Single-residue edits to a minibinder directed at an Hpt domain-containing protein

The target is an Hpt domain-containing protein from Mariprofundus erugo, represented by this sequence: MAAFRLIRDELFCARRRLLWLMNVGIAINQCFPRVVDRFRRIMMHDTGSELDLVILDGLLGMIRMPEKRWNLLTSFETGAQEHLQRLELMAGEGDQTAFLSRVHTIKGGSGALGMKQIVALCLEIEAAGASLDAAAMSAYVVRLRSAFNAGAAALSAHLEQLHPRT

The starting design is a minibinder of 65 residues: SKKEKIEKILSNLTPEKRKMVEDFFNKNGIDPTGDDFDIESFLKFLKDTGYLTEEEAEELKKEVE

Here is the predicted structure of the unmutated complex.
């Protein structure tokens, strides 16, 4: 769906349609703690997800230099490979405890970037908990790899929109 | 001071959460004492990600103002 012009800053506009800035667009006031929590929960269950730009742009407000913002993508990609390599080893060893501990770490870091698909998958893995066997863990690593690739692509596109590298 | 304000905010996190935030900053080259770091944006980030409750974030905002 094409973004509406009223979406341009309506999440951030008080009395109008704060939610349609997030593409849901209902007359919710700019006083939005419950609204943000609701969107966060909805986004965490959306497997075709994009970035949670409220969260990501909040982080980018703390990192204003474009070079440092682009380094955020590089750091995310490097960290993703490291996480996936470790998870593959843990799955192969059947080390469920270490696997779940690393999933918890991934959830925190990915959540801080607004990575909706990764967070949703981490929550699914945590809910499986003690029922994870080696085959299930290996299957989740495949799904996590796909989610990391989608997250990196989304972050790259967002940063390109803000700060074209060419 | 900015350093004291940042320490006040970080001290309101559990040790595990604090380590996660500090590791994230270090990994991504974020210097919370740098000129381009905004404390209000940091509090909002912690609230939006669930590291702080709304009540905690609002109280800390008053204290670091």
């Amino acid at each position: 769906m094409a973004a509406f012009r009223l979406i341009r800053d309506e999440l951030f506009c008080a009395r109008r349609r704060l939610l349609w800035l997030m593409n849901v667009g209902i007359a919710i006031n700019q006083c939005f703690p419950r609204v943000v929590d609701r969107f966060r929960r909805i986004m965490m269950h959306d497997t075709g997800s994009e970035l949670d730009l409220v969260i990501l742009d909040g982080l980018l407000g703390m990192i204003r230099m474009p070079e440092k913002r682009w380094n955020l993508l590089t750091s995310f990609e490097t960290g993703a490979q490291e996480h996936l390599q470790r998870l593959e080893l843990m799955a192969g060893e059947g080390d469920q405890t270490a696997f779940l501990s690393r999933v918890h770490t991934i959830k925190g870091g990915s959540g801080a970037l607004g990575m909706k698909q990764i967070v949703a998958l981490c929550l699914e893995i945590e809910a499986a908990g003690a029922s994870l066997d080696a085959a299930a863990m290996s299957a989740y690593v495949v799904r996590l790899r796909s989610a990391f690739n989608a997250g990196a692509a989304a972050l790259s596109a967002h940063l390109e929109q803000l700060h074209p590298r060419t | 001071s900015k350093k004291e304000k940042i320490e006040k905010i970080l001290s309101n996190l559990t040790p595990e959460k604090r380590k996660m935030v500090e590791d994230f900053f270090n990994k991504n080259g974020i210097d919370p004492t740098g000129d381009d770091f905004d404390i209000e944006s940091f509090l909002k980030f912690l609230k939006d990600t669930g590291y702080l409750t709304e009540e905690e974030a609002e109280e800390l905002k008053k204290e670091v103002e």

The site on the target is mainly helical. Val54, Ile55, Leu59, Met62, Leu72, Ala112 and Leu113 supply nonpolar surface, interspersed with glycines such as Gly58 and Gly61. A loop runs from Ile63 through Arg64 to Met65, and Lys68 and Ser75 offer polar groups.

All structures and binding outcomes here are computed predictions, with no affinity measurement behind them. Each round makes one edit to the template, the best design so far. The first template is the starting design, which cannot be placed on the target with confidence.

Round 1. The edit p.Phe37Met replaces an aromatic ring in a binder loop with a flexible thioether chain; Phe37 has no assignable contacts. Predicted binding after the edit is worse than that of the template. The variant also lacks a reliable pose, so no contact explains the loss.

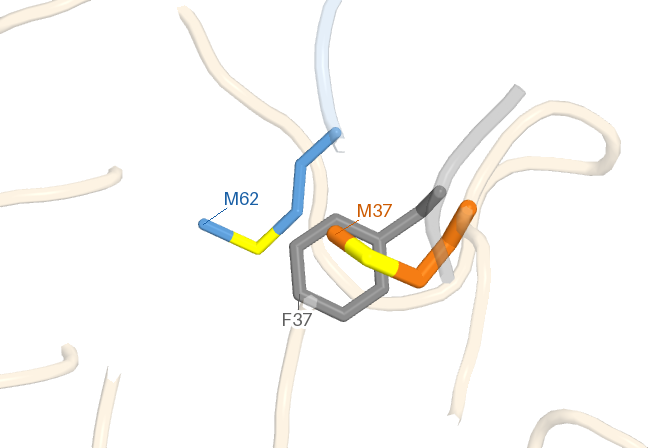
Close-up of p.Phe37Met, with the old side chain in gray, the new one in orange and target Met62 in blue. Each close-up shows one of several predicted models, with close polar atoms joined by dashes; only those that persist from model to model count as bonds in the text.

Round 2. In the binder's third helix, p.Phe45Met makes the same exchange at another residue whose partners are undefined. Relative to the template, the result is predicted to be a poorer binder of the target. Its placement remains uncertain, and a need for the ring can only be conjectured.

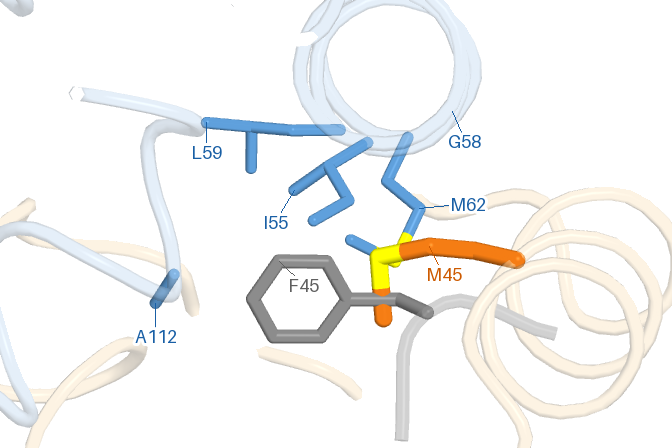
The edit p.Phe45Met with target Ile55, Gly58, Leu59, Met62 and Ala112.

Round 3. The edit p.Phe24Leu puts a branched aliphatic side chain in the second helix, where the contacts of Phe24 are likewise unknown. According to the model, it likely has little effect on binding, and it is not kept. No dependable pose emerges, although leucine may preserve enough hydrophobic bulk to stand in for phenylalanine.

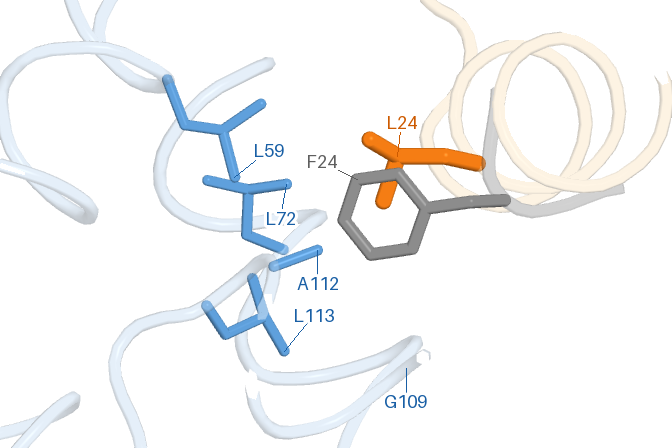
The edit p.Phe24Leu with target Leu59, Leu72, Ala112 and Leu113.

Round 4. With p.Phe37Val, the binder's loop phenylalanine, still without defined partners, becomes small and β-branched. Binding is predicted to be weakened relative to the template. The complex is again unresolved, but the methionine and valine results together suggest that hydrophobicity alone is insufficient here.

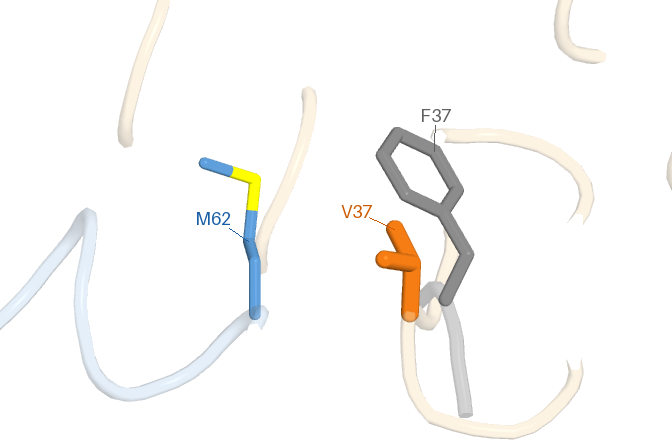
The edit p.Phe37Val beside target Met62.

Round 5. The edit p.Ile30Met exchanges a branched loop residue, whose contacts cannot be assigned, for a longer, unbranched one. With it in place, the binder is expected to underperform the template. There is no trustworthy pose from which to read a cause, and the starting design remains the template.

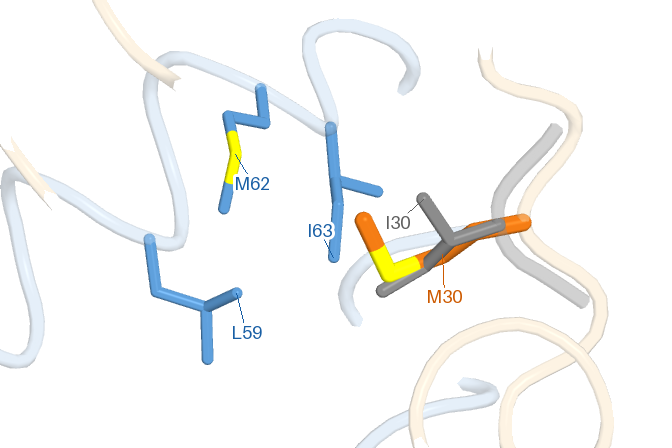
The edit p.Ile30Met with target Leu59, Met62 and Ile63.

Round 6. In the third helix, p.Asp48Ala reduces an acidic side chain with no established partners to a methyl group. Predicted binding after the edit is better than that of the template, and this variant becomes the new template. The binder now adopts a confident pose, with its Ala48 against target Val54 and Ile55. A carboxylate is costly to strip of water beside such nonpolar residues, so alanine probably suits the patch better, and it may also steady the helix.

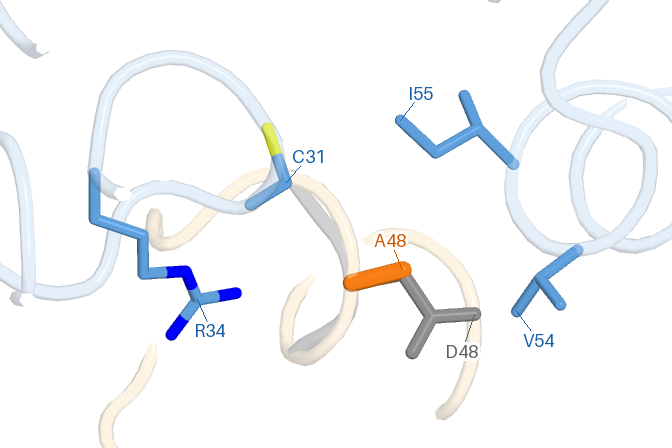
An overlay showing p.Asp48Ala with target Cys31, Arg34, Val54 and Ile55.

Round 7. The edit p.Lys27Tyr places an aromatic ring in the second helix, where the lysine only grazes target Ser75. Relative to the template, which now carries Ala48, it yields a poorer predicted binder. The pose becomes uncertain. So marginal a contact hardly explains this, though a rigid ring may be awkward to accommodate at the edge of the interface.

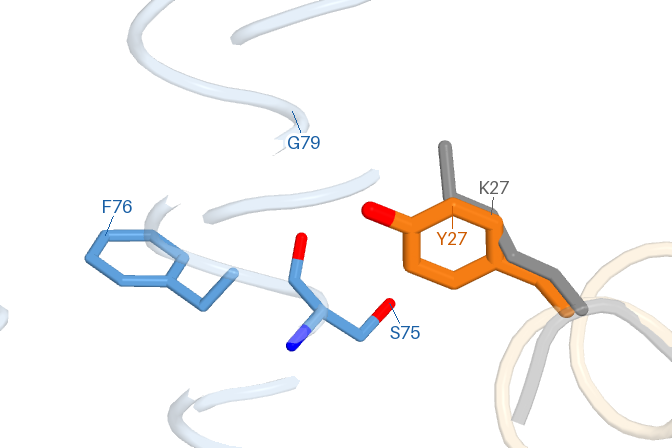
An overlay showing p.Lys27Tyr with target Ser75, Phe76 and Gly79.

Round 8. The edit p.Asp36His alters a binder loop residue that lies against target Ile63, Arg64 and Met65, hydrogen-bonds to the backbone of the last two, and forms a salt bridge with target Lys68. The model indicates that it likely diminishes binding. The variant has no reliable placement. Histidine is larger and lacks a negative charge, so it presumably cannot reproduce the aspartate's fit against the target loop.

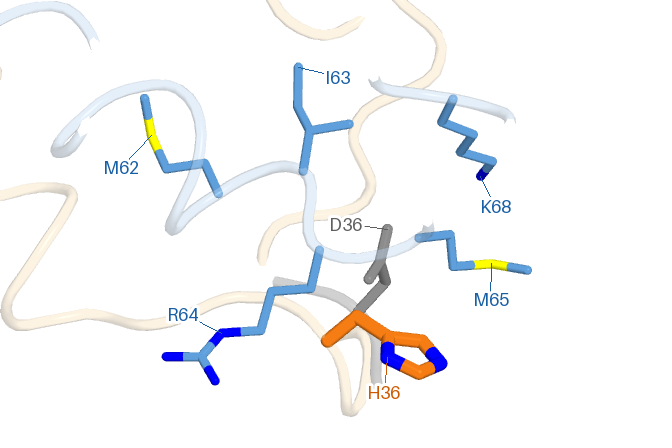
The edit p.Asp36His with target Ile63, Arg64, Met65 and Lys68.

Round 9. The edit p.Phe45Leu removes a ring that rests on target Ile55, Gly58, Leu59, Met62 and Ala112. The prediction is of greatly weakened binding relative to the template, and the defined pose is lost. Glycine and alanine leave room among the target's larger nonpolar side chains, and leucine probably fills that space less well than a broad, flat ring.

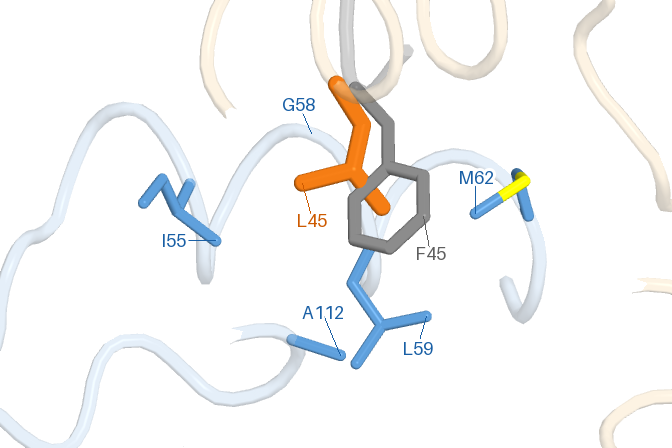
An overlay showing p.Phe45Leu with target Ile55, Gly58, Leu59, Met62 and Ala112.

Round 10. The edit p.Phe37Tyr adds a hydroxyl to the loop ring that contacts target Met62. With this addition, the binder is predicted to underperform the template. Its position on the target is no longer certain. Since the ring itself survives, the likely difficulty is the added length or polarity in a nonpolar setting.

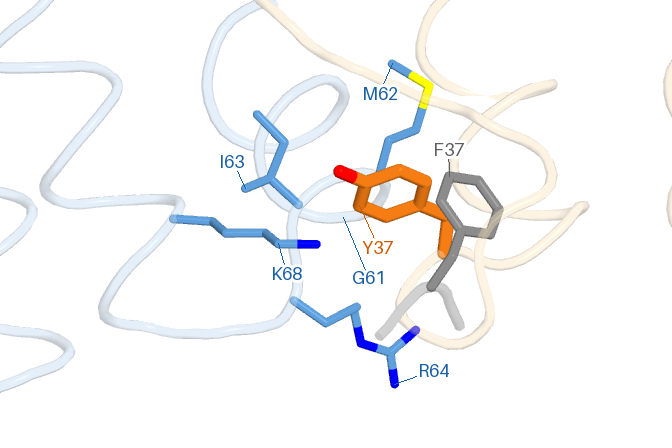
The edit p.Phe37Tyr with target Gly61, Met62, Ile63, Arg64 and Lys68.

Round 11. The edit p.Phe45Met recurs, now in the Ala48 background, where the phenylalanine covers the target patch around Gly58 and Leu59. Computed binding after the edit is far worse than that of the template. No firm pose remains. Methionine is hydrophobic and adaptable, but apparently no substitute for a rigid aromatic face.

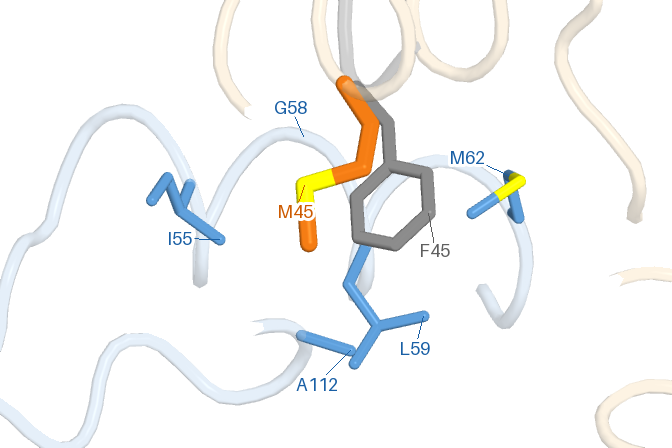
An overlay showing p.Phe45Met with target Ile55, Gly58, Leu59, Met62 and Ala112.

Round 12. With p.Ala48Tyr, a large phenolic side chain replaces the methyl group that meets target Val54 and Ile55. Relative to the template, this is expected to make a poorer binder. The variant cannot be positioned reliably, and a plausible inference is that the helix approaches the target too closely here to admit a ring.

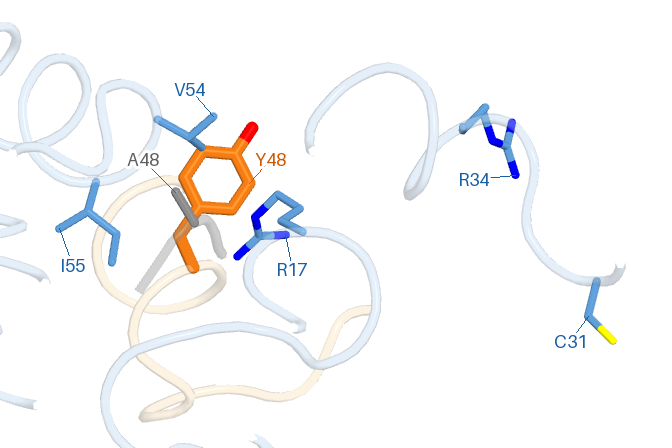
The edit p.Ala48Tyr with target Arg17, Cys31, Arg34, Val54 and Ile55.

Round 13. The edit p.Lys27Glu reverses the charge of the binder residue that brushes target Ser75. By the model's account, it likely leaves binding about the same, and the template keeps Lys27. Glu27 makes no persistent target contact, the pose shifts, and binder Asp36 loses its salt bridge to target Lys68. The sign of the charge at position 27 thus seems to matter little overall, and that salt bridge may be dispensable in the shifted pose.

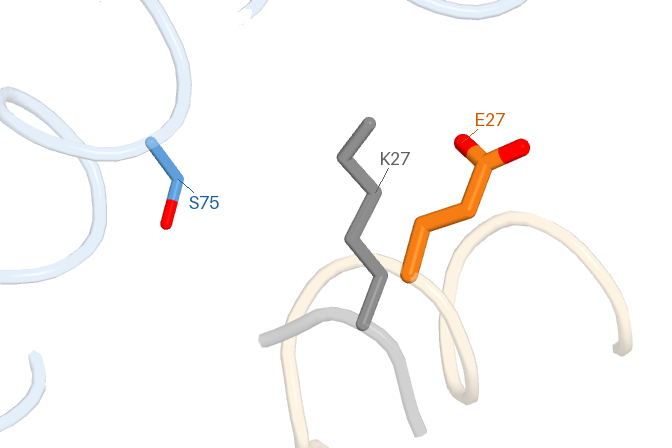
The edit p.Lys27Glu beside target Ser75.

Round 14. The edit p.Phe45Val substitutes a short, branched side chain for the ring spanning target Ile55, Gly58, Leu59, Met62 and Ala112. Predicted binding is severely weakened relative to the template. The binder has no convincing placement. Valine probably cannot reach across the patch, and its low helix propensity may add to the cost.

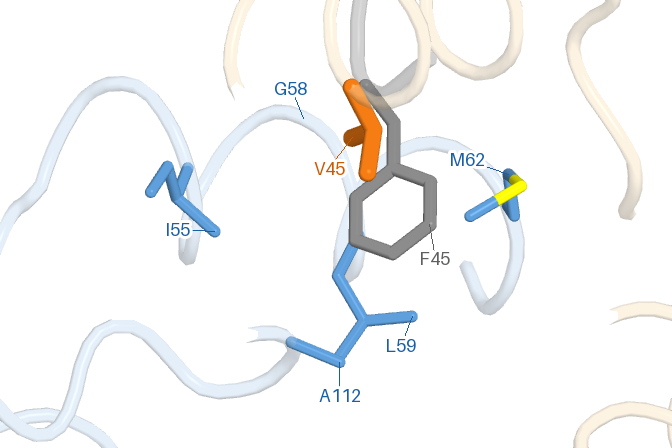
An overlay showing p.Phe45Val with target Ile55, Gly58, Leu59, Met62 and Ala112.

Round 15. The edit p.Ala48Pro introduces a cyclic residue where the third helix touches target Val54 and Ile55. With proline in place, the modelled binder underperforms the template, and its pose is indeterminate. Although small and nonpolar, proline lacks the amide hydrogen used in helical hydrogen bonding and may distort this part of the binder.

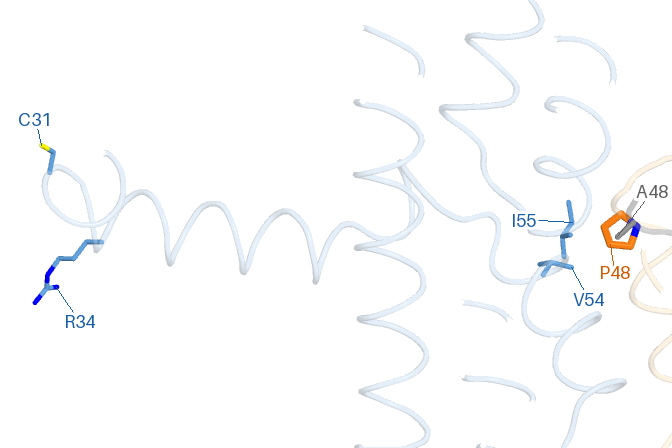
The edit p.Ala48Pro with target Cys31, Arg34, Val54 and Ile55.

Round 16. The edit p.Asp36Tyr replaces the carboxylate that engages target Lys68 and the backbone of target Arg64 and Met65. Binding after the edit is predicted to be far worse than that of the template. New contacts cannot be assigned with confidence. As with histidine, added bulk and lost backbone hydrogen bonds probably contribute, since losing the salt bridge in round 13 carries no evident net cost.

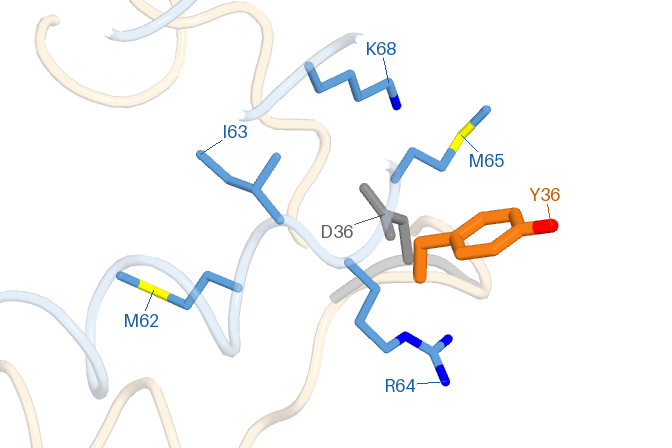
An overlay showing p.Asp36Tyr with target Ile63, Arg64, Met65 and Lys68.

Round 17. The edit p.Phe37Trp enlarges the binder ring lying against target Met62. The calculation suggests that it likely diminishes binding, and it gives no secure pose. Methionine, valine, tyrosine and tryptophan all fall short at this position, which points to a preference for the particular size and nonpolar shape of phenylalanine.

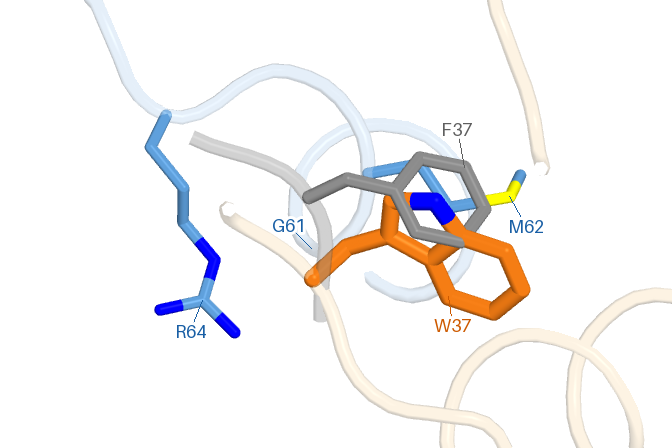
The edit p.Phe37Trp with target Gly61, Met62 and Arg64.

Round 18. The edit p.Phe24Tyr adds a hydroxyl to the second-helix ring that touches target Leu59. The computed verdict is weakened binding relative to the template. The variant's placement is doubtful. Given that leucine is tolerated here in the starting design, the position seems to favor a wholly nonpolar side chain, whether aromatic or not.

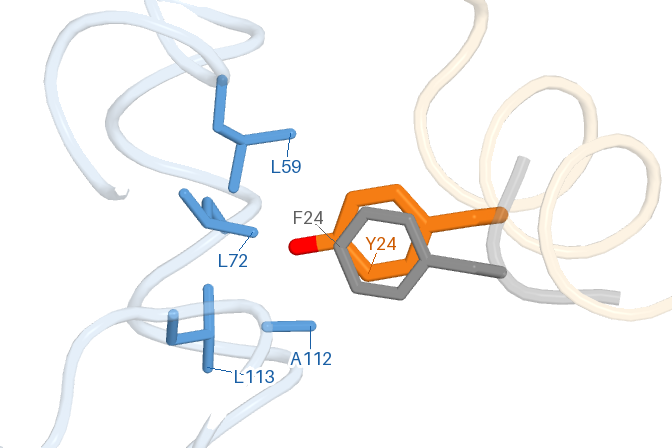
The edit p.Phe24Tyr with target Leu59, Leu72, Ala112 and Leu113.

Round 19. The edit p.Phe45Trp enlarges the binder ring lying against target Ile55, Gly58, Leu59, Met62 and Ala112. With it in place, the binder is predicted to outperform the template by a wide margin, and the edit is kept. Trp45 retains these partners and adds a hydrogen bond to the backbone of target Ala112. The pose shifts, and binder Phe24 gains contact with target Leu113. The indole probably covers the patch more fully while offering its NH to a backbone carbonyl, which the side chains of phenylalanine, leucine, methionine and valine cannot do.

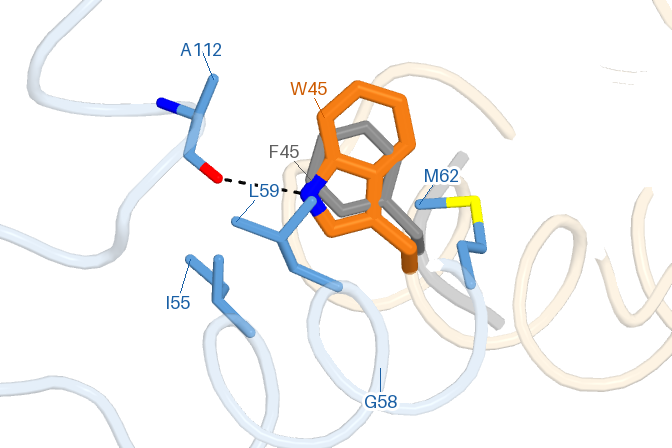
The edit p.Phe45Trp with target Ile55, Gly58, Leu59, Met62 and Ala112.

The best design overall is p.Phe45Trp/p.Asp48Ala, which has a confidently modelled interface and is predicted to bind far better than the starting design. Its sequence is: SKKEKIEKILSNLTPEKRKMVEDFFNKNGIDPTGDDFDIESFLKWLKATGYLTEEEAEELKKEVE

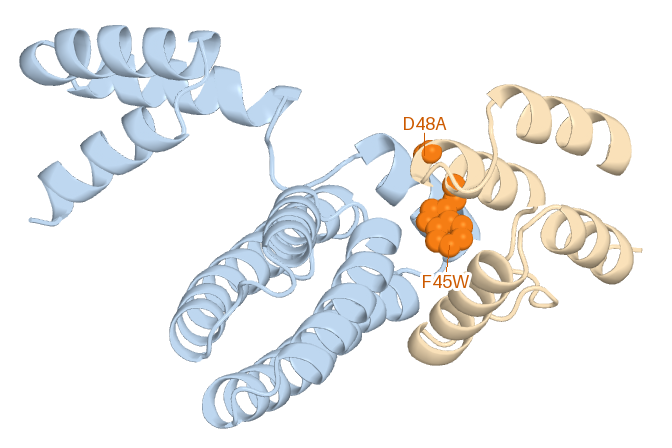
The whole final complex, with the target in pale blue, the binder in pale orange and the side chains changed by p.Phe45Trp/p.Asp48Ala as orange spheres.

Against this target, the predictions favor a largely nonpolar interface built around the binder's third helix. Position 45 calls for a large aromatic side chain, preferably tryptophan, to cover the surface around target Gly58 and hydrogen-bond to the backbone of target Ala112. Position 48 calls for a small, uncharged, helix-compatible residue such as alanine, facing target Val54 and Ile55. Phenylalanine is preferred at position 37, against target Met62, and a nonpolar side chain at position 24, against target Leu59, Ala112 and Leu113. At position 30, which meets target Ile63, isoleucine is favored over methionine, though only the starting design provides that comparison.

Among polar residues, the predictions favor aspartate at binder position 36, which pairs with target Lys68 in the final pose, while position 27 accepts lysine or glutamate. The remaining contacts are untested by edits: binder Phe25 and Phe42 meet target Met62, binder Ser41 and Thr49 meet target Gly61 and Ile55 respectively, and binder Asn28 lies against target Leu72 and hydrogen-bonds to target Ser75. The choices to avoid in the binder, on these predictions, are smaller aliphatic side chains at 45, aspartate, tyrosine or proline at 48, aromatic rings at 36, tyrosine at 24 or 27, and either smaller or larger replacements for Phe37.